A site that mixes acidic side chains with aromatic and aliphatic ones poses an awkward problem: a binder has to cover the greasy parts without leaving charges stripped of water and unpaired. Here that surface belonged to a gamma-glutamylcyclotransferase family protein, and the binder was a 115-residue nanobody.

Target sequence: MLTIYVFVYGTLRAGESNDVARAAEARAIAQPRLIGEATLRGHLYDFGAYPGLVRDDTAQPVRGEVYEMVQALLPVLDEIEEVYPGEVGLFVREVCEIEVDGRRLSCFYYPIHADRATGLPRIESGDWVDHDRVRRERSTQ

Starting nanobody: QLQLVESGGGLVQAGGSMRLSCAASRNIDDYRVGWHRQAPGKQRELVAKIAGPFTLYADSVKGRFTISRDNTKNTVYLQMNSLKVEDTAVYYCAARPFVDLRVYWGQGTQVTVSS

All structures and effects on binding came from computational prediction, not from laboratory measurement. Nanobody numbering is sequential, and each round altered the incumbent, meaning the best design so far.

Round 1 changed glycine 52 to serine and phenylalanine 54 to valine in CDR2, and predicted recognition of the target improved. Gly52 had only grazed target Phe47, whereas Ser52 made a backbone hydrogen bond to target Tyr50. Val54 kept the packing against target Phe47 but not Leu90. Elsewhere, binder Leu46 gained contact with target Glu87, and binder Leu56 with target Val88 and Gly89. Both substitutions were carried forward, with their separate contributions unresolved.

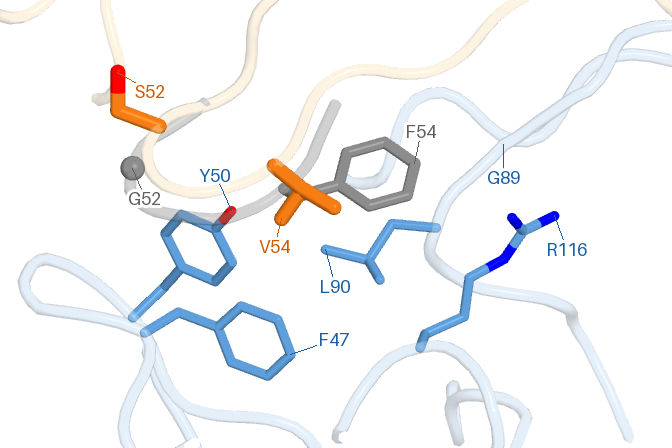
Glycine 52 to serine and phenylalanine 54 to valine, with old side chains gray, new ones orange, and target residues including Phe47 and Tyr50 blue. Each close-up shows one of several predicted models, with close polar atoms joined by dashes; only those that persist from model to model count as bonds in the text.

When round 2 introduced arginine 32 to glutamine in CDR1, modelled binding declined sharply. Arg32 had hydrogen-bonded to the backbone of target Ile80 and lain against Glu82, forming a salt bridge. The variant could not be placed reliably, perhaps because glutamine offered neither a charge nor a broad packing surface.

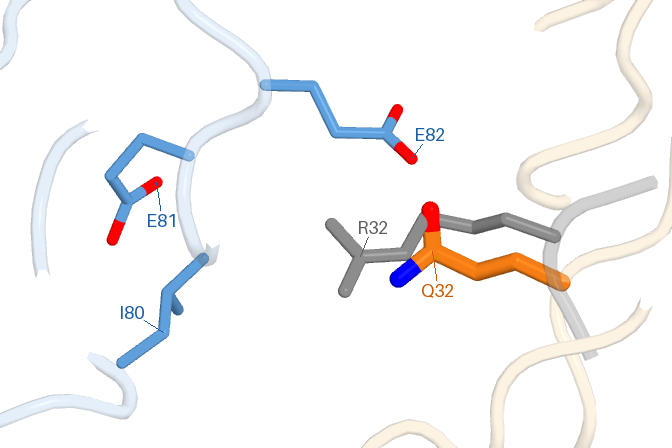
Arginine 32 to glutamine beside target Ile80, Glu81 and Glu82.

Given arginine 96 to tyrosine in round 3, the binder was expected to bind far worse. This CDR3 arginine had hydrogen-bonded to target Tyr84 and the Glu79 backbone. Tyrosine yielded no trustworthy complex, suggesting that a rigid ring could not reproduce those bonds.

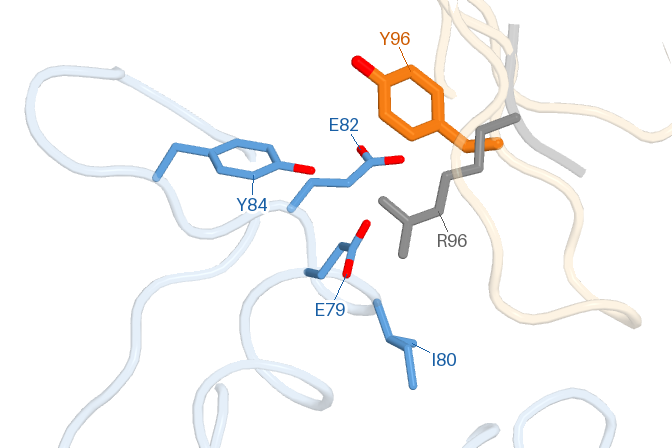
Arginine 96 to tyrosine near target Glu79 and Tyr84.

Carrying valine 103 to tryptophan in CDR3, the round 4 binder was predicted to attach about as firmly as the incumbent. Valine had lacked a consistent partner, while tryptophan packed against target Glu82 and hydrogen-bonded to Tyr84. However, binder Arg32 lost its bond to target Ile80, and binder Leu56 lost target Val88, possibly cancelling the gain. Val103 stayed.

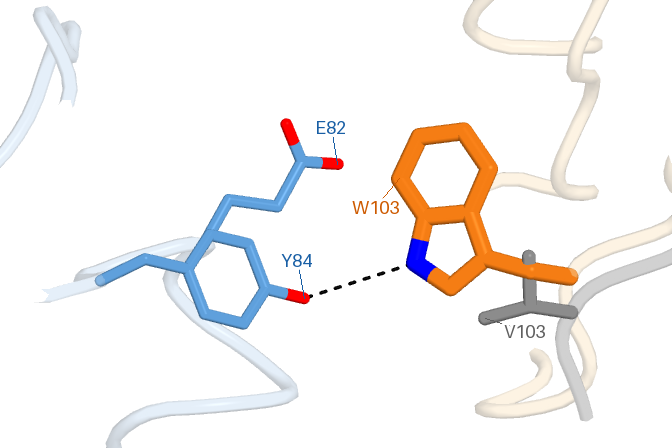
Valine 103 to tryptophan with target Glu82 and Tyr84.

The round 5 variant, arginine 96 to leucine, was computed to bind far less avidly. Leucine's side chain could not replace the hydrogen bonds to target Glu79 and Tyr84, and no dependable binding arrangement emerged.

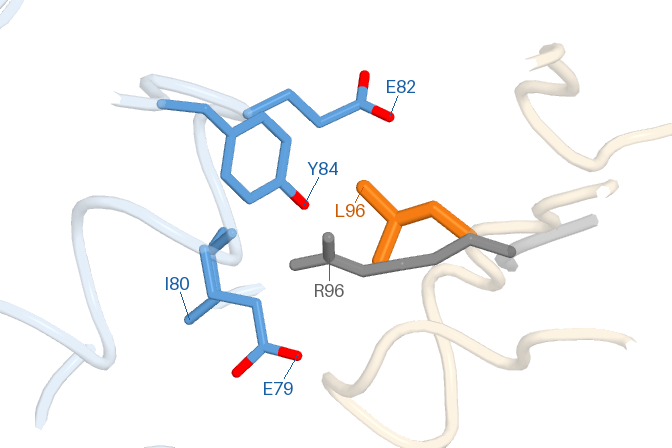
Arginine 96 to leucine near target Glu79, Glu82 and Tyr84.

In round 6, valine 54 to phenylalanine made predicted binding much worse. Valine had rested on target Phe47, and restoring the ring left the binder's placement uncertain. Since Ser52 was still present, the first round's gain apparently required valine.

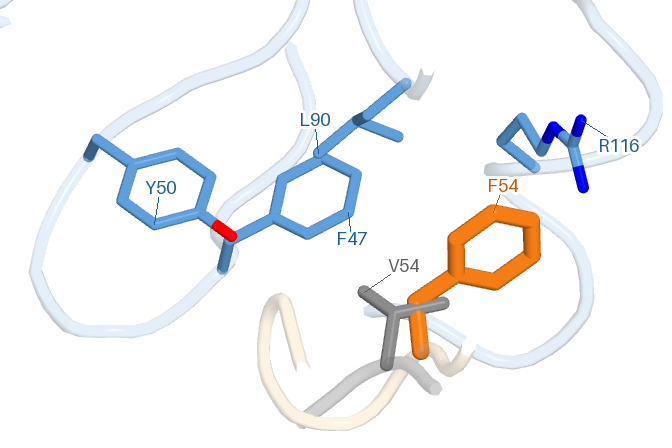
Valine 54 to phenylalanine beside target Phe47 and Leu90.

With arginine 32 to tyrosine in round 7, computed recognition roughly equalled the incumbent's. The salt bridge and backbone hydrogen bond disappeared, as did a contact between binder Leu101 and target Arg27. Tyrosine instead lay against target Tyr50 and Glu82, so packing may have compensated. Arg32 was retained.

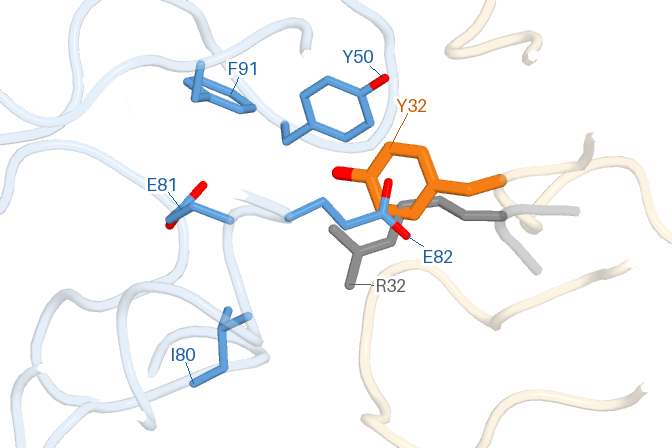
Arginine 32 to tyrosine among target Tyr50, Ile80 and Glu82.

When valine 54 to isoleucine was introduced in round 8, predicted binding declined. Isoleucine reached beyond target Phe47 to Leu90 and Arg116, but binder Leu56 lost target Val88. The extra bulk may have disturbed neighbouring packing.

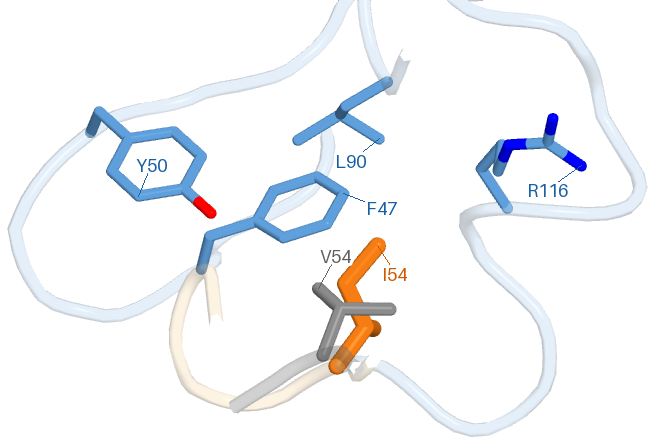
Valine 54 to isoleucine with target Phe47, Leu90 and Arg116.

Given leucine 56 to isoleucine in round 9, the nanobody was expected to bind worse. This CDR2 leucine had covered target Val88, Gly89, Leu90 and Arg116. Isoleucine kept all but Val88, suggesting that the position of the side chain's branch mattered.

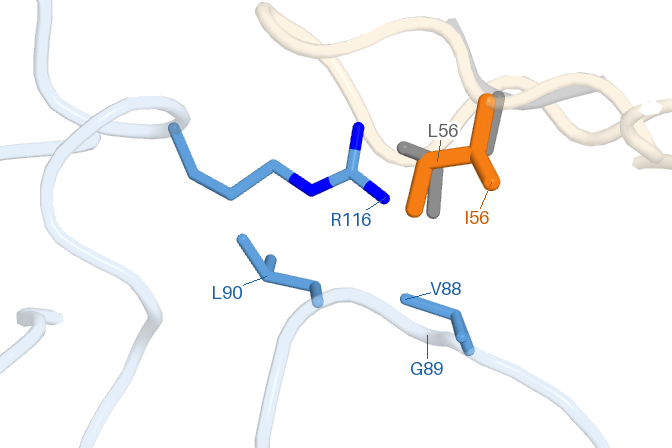
Leucine 56 to isoleucine beside target Val88, Gly89, Leu90 and Arg116.

Carrying alanine 51 to isoleucine in CDR2, the round 10 binder attached more firmly in the model. The backbone hydrogen bond to target Tyr50 persisted, and the larger side chain now packed against that residue too, plausibly burying more nonpolar surface. This design became the incumbent.

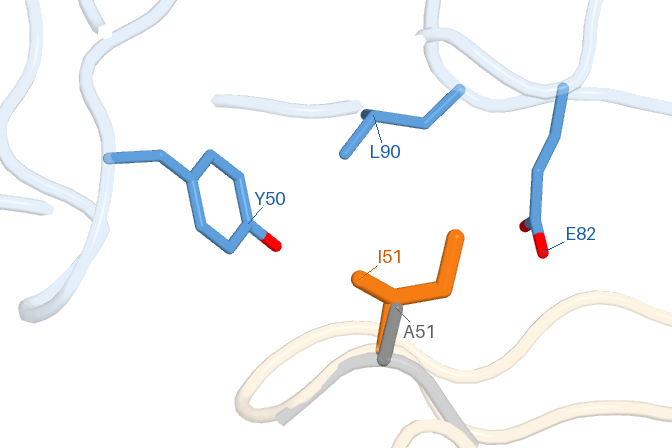
Alanine 51 to isoleucine near target Tyr50, Glu82 and Leu90.

Round 11 combined arginine 32 to phenylalanine with arginine 96 to asparagine, and the variant was predicted to bind far less avidly. In this incumbent, both arginines formed salt bridges with target Glu82 and hydrogen bonds to the nearby backbone. Without them no reliable complex was obtained, although the blame could not be divided between the substitutions.

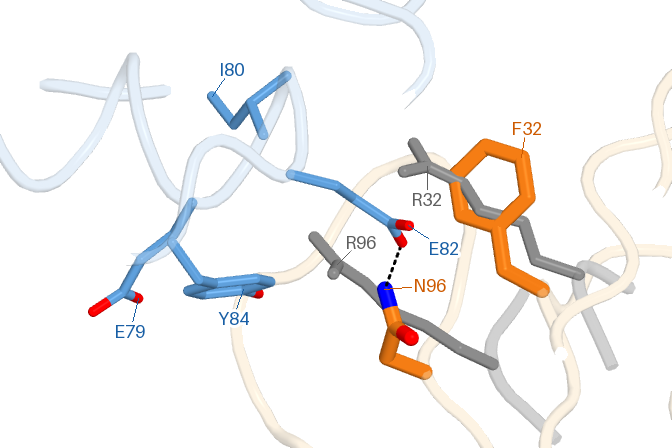
Arginine 32 to phenylalanine and arginine 96 to asparagine around target Glu79, Ile80 and Glu82.

In round 12, phenylalanine 98 to asparagine left modelled binding about the same. The CDR3 ring had packed against target Thr11 and Tyr50, whereas asparagine merely brushed Asn18. The contacts did not explain why this cost so little. Phe98 stayed.

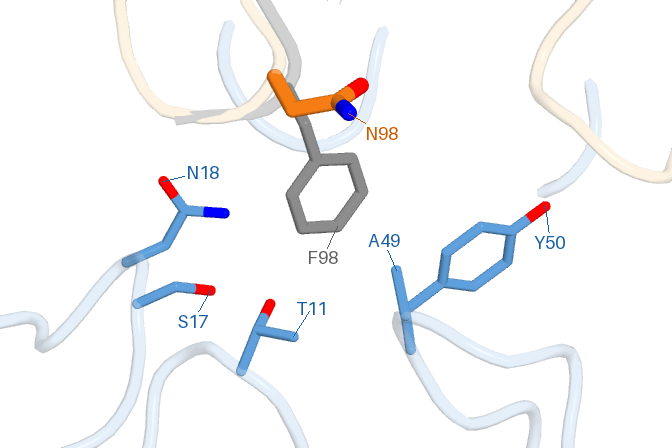
Phenylalanine 98 to asparagine near target Thr11, Asn18 and Tyr50.

With arginine 32 to histidine in round 13, predicted recognition was far poorer. Like tyrosine, histidine traded arginine's polar bonds for packing against target Tyr50 and Glu82, but here binder Phe98 also lost its contact with Tyr50. That loss, or the smaller ring, might explain why the two fared so differently.

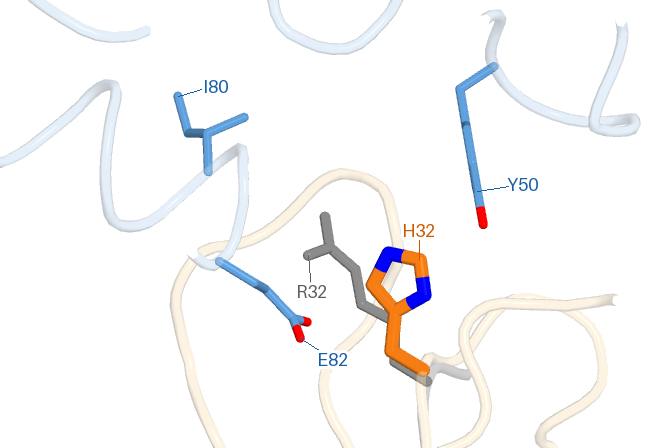
Arginine 32 to histidine beside target Tyr50, Ile80 and Glu82.

When round 14 introduced valine 54 to leucine, computed binding fell steeply. Valine by then touched target Phe47 and Leu90. Leucine added Arg116, but binder Leu56 lost target Gly89. As with isoleucine, a longer reach seemed to come at a neighbour's expense.

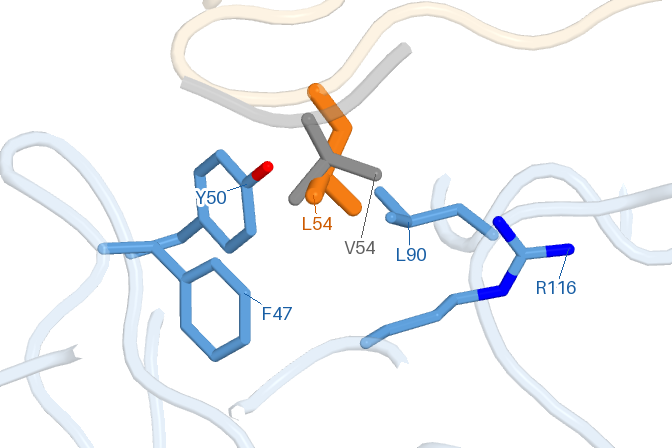
Valine 54 to leucine with target Phe47, Leu90 and Arg116.

Given leucine 56 to aspartate in round 15, the binder was expected to bind much worse. A salt bridge with target Arg116 replaced packing against Gly89, Leu90 and Arg116. The ion pair probably could not repay both the lost packing and the cost of desolvating a carboxylate.

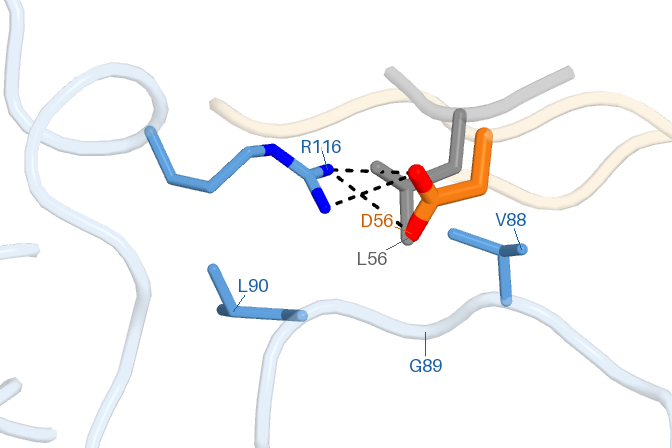
Leucine 56 to aspartate near target Gly89, Leu90 and Arg116.

Carrying lysine 49 to arginine and arginine 96 to valine, the round 16 binder was predicted to attach far less firmly. Lys49 in CDR2 had paired with target Glu82 and Glu87, while Arg96 had engaged target Glu82 and the Glu79 backbone. The variant found no convincing orientation. Losing Arg96 could have sufficed, judging by earlier rounds, so the effect of arginine at 49 remained unknown.

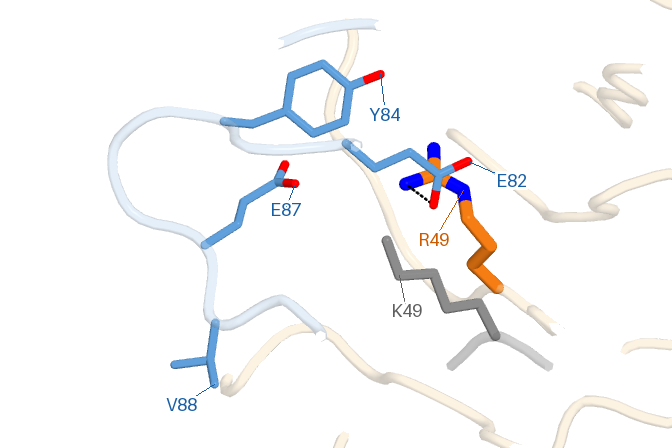
Lysine 49 to arginine beside target Glu82 and Glu87.

The round 17 variant, aspartate 100 to serine in CDR3, was predicted to bind more avidly and was kept. Aspartate had made no stable contact, and serine only skimmed target Asn18, so direct contacts explained little. Removing a negative charge may have eased repulsion from this acidic site.

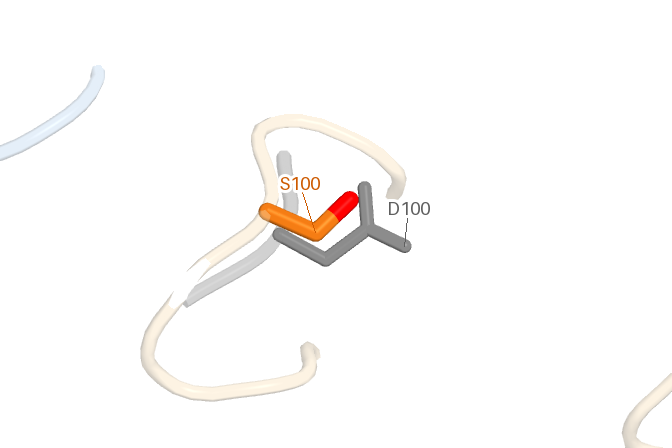
Aspartate 100 to serine, with no target residue close enough to draw.

The best design overall carried Ile51, Ser52, Val54 and Ser100. It was predicted to bind far better than the start, through a confidently modelled interface.

Final nanobody: QLQLVESGGGLVQAGGSMRLSCAASRNIDDYRVGWHRQAPGKQRELVAKIISPVTLYADSVKGRFTISRDNTKNTVYLQMNSLKVEDTAVYYCAARPFVSLRVYWGQGTQVTVSS

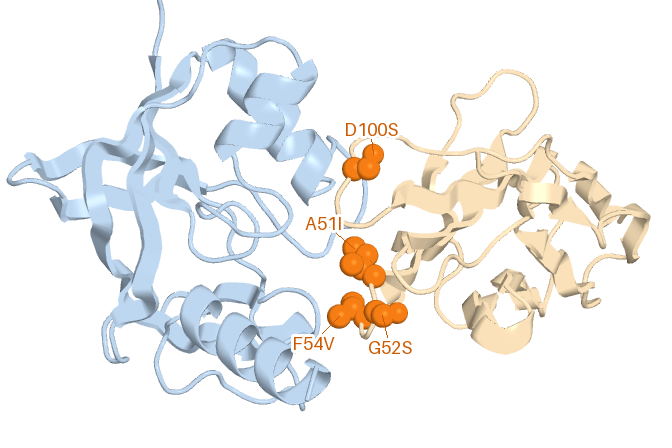
The whole final complex, with the target pale blue, the binder pale orange and side chains differing from the start as orange spheres.

Taken together, the predictions favored positive, hydrogen-bonding side chains around target Glu82, supplied by binder Arg32, Lys49 and Arg96. Every variant lacking Arg96 fared far worse. Position 32 accepted tyrosine but not glutamine or histidine, and Lys49 was never varied alone.

On the nonpolar surface, they favored closely fitted aliphatic residues: Ile51 against target Tyr50, Val54 against target Phe47 and Leu90, and Leu56 along target Val88 to Leu90. Backbone hydrogen bonds from binder positions 51 and 52 accompanied that packing. In CDR3, Phe98, Val99 and Leu101 added further contacts, although 98 tolerated asparagine, and serine was preferred over aspartate at 100.

The predictions argued against enlarging position 54, changing the branching or adding negative charge at 56, and assuming that an extra contact helps when a neighbouring one is lost.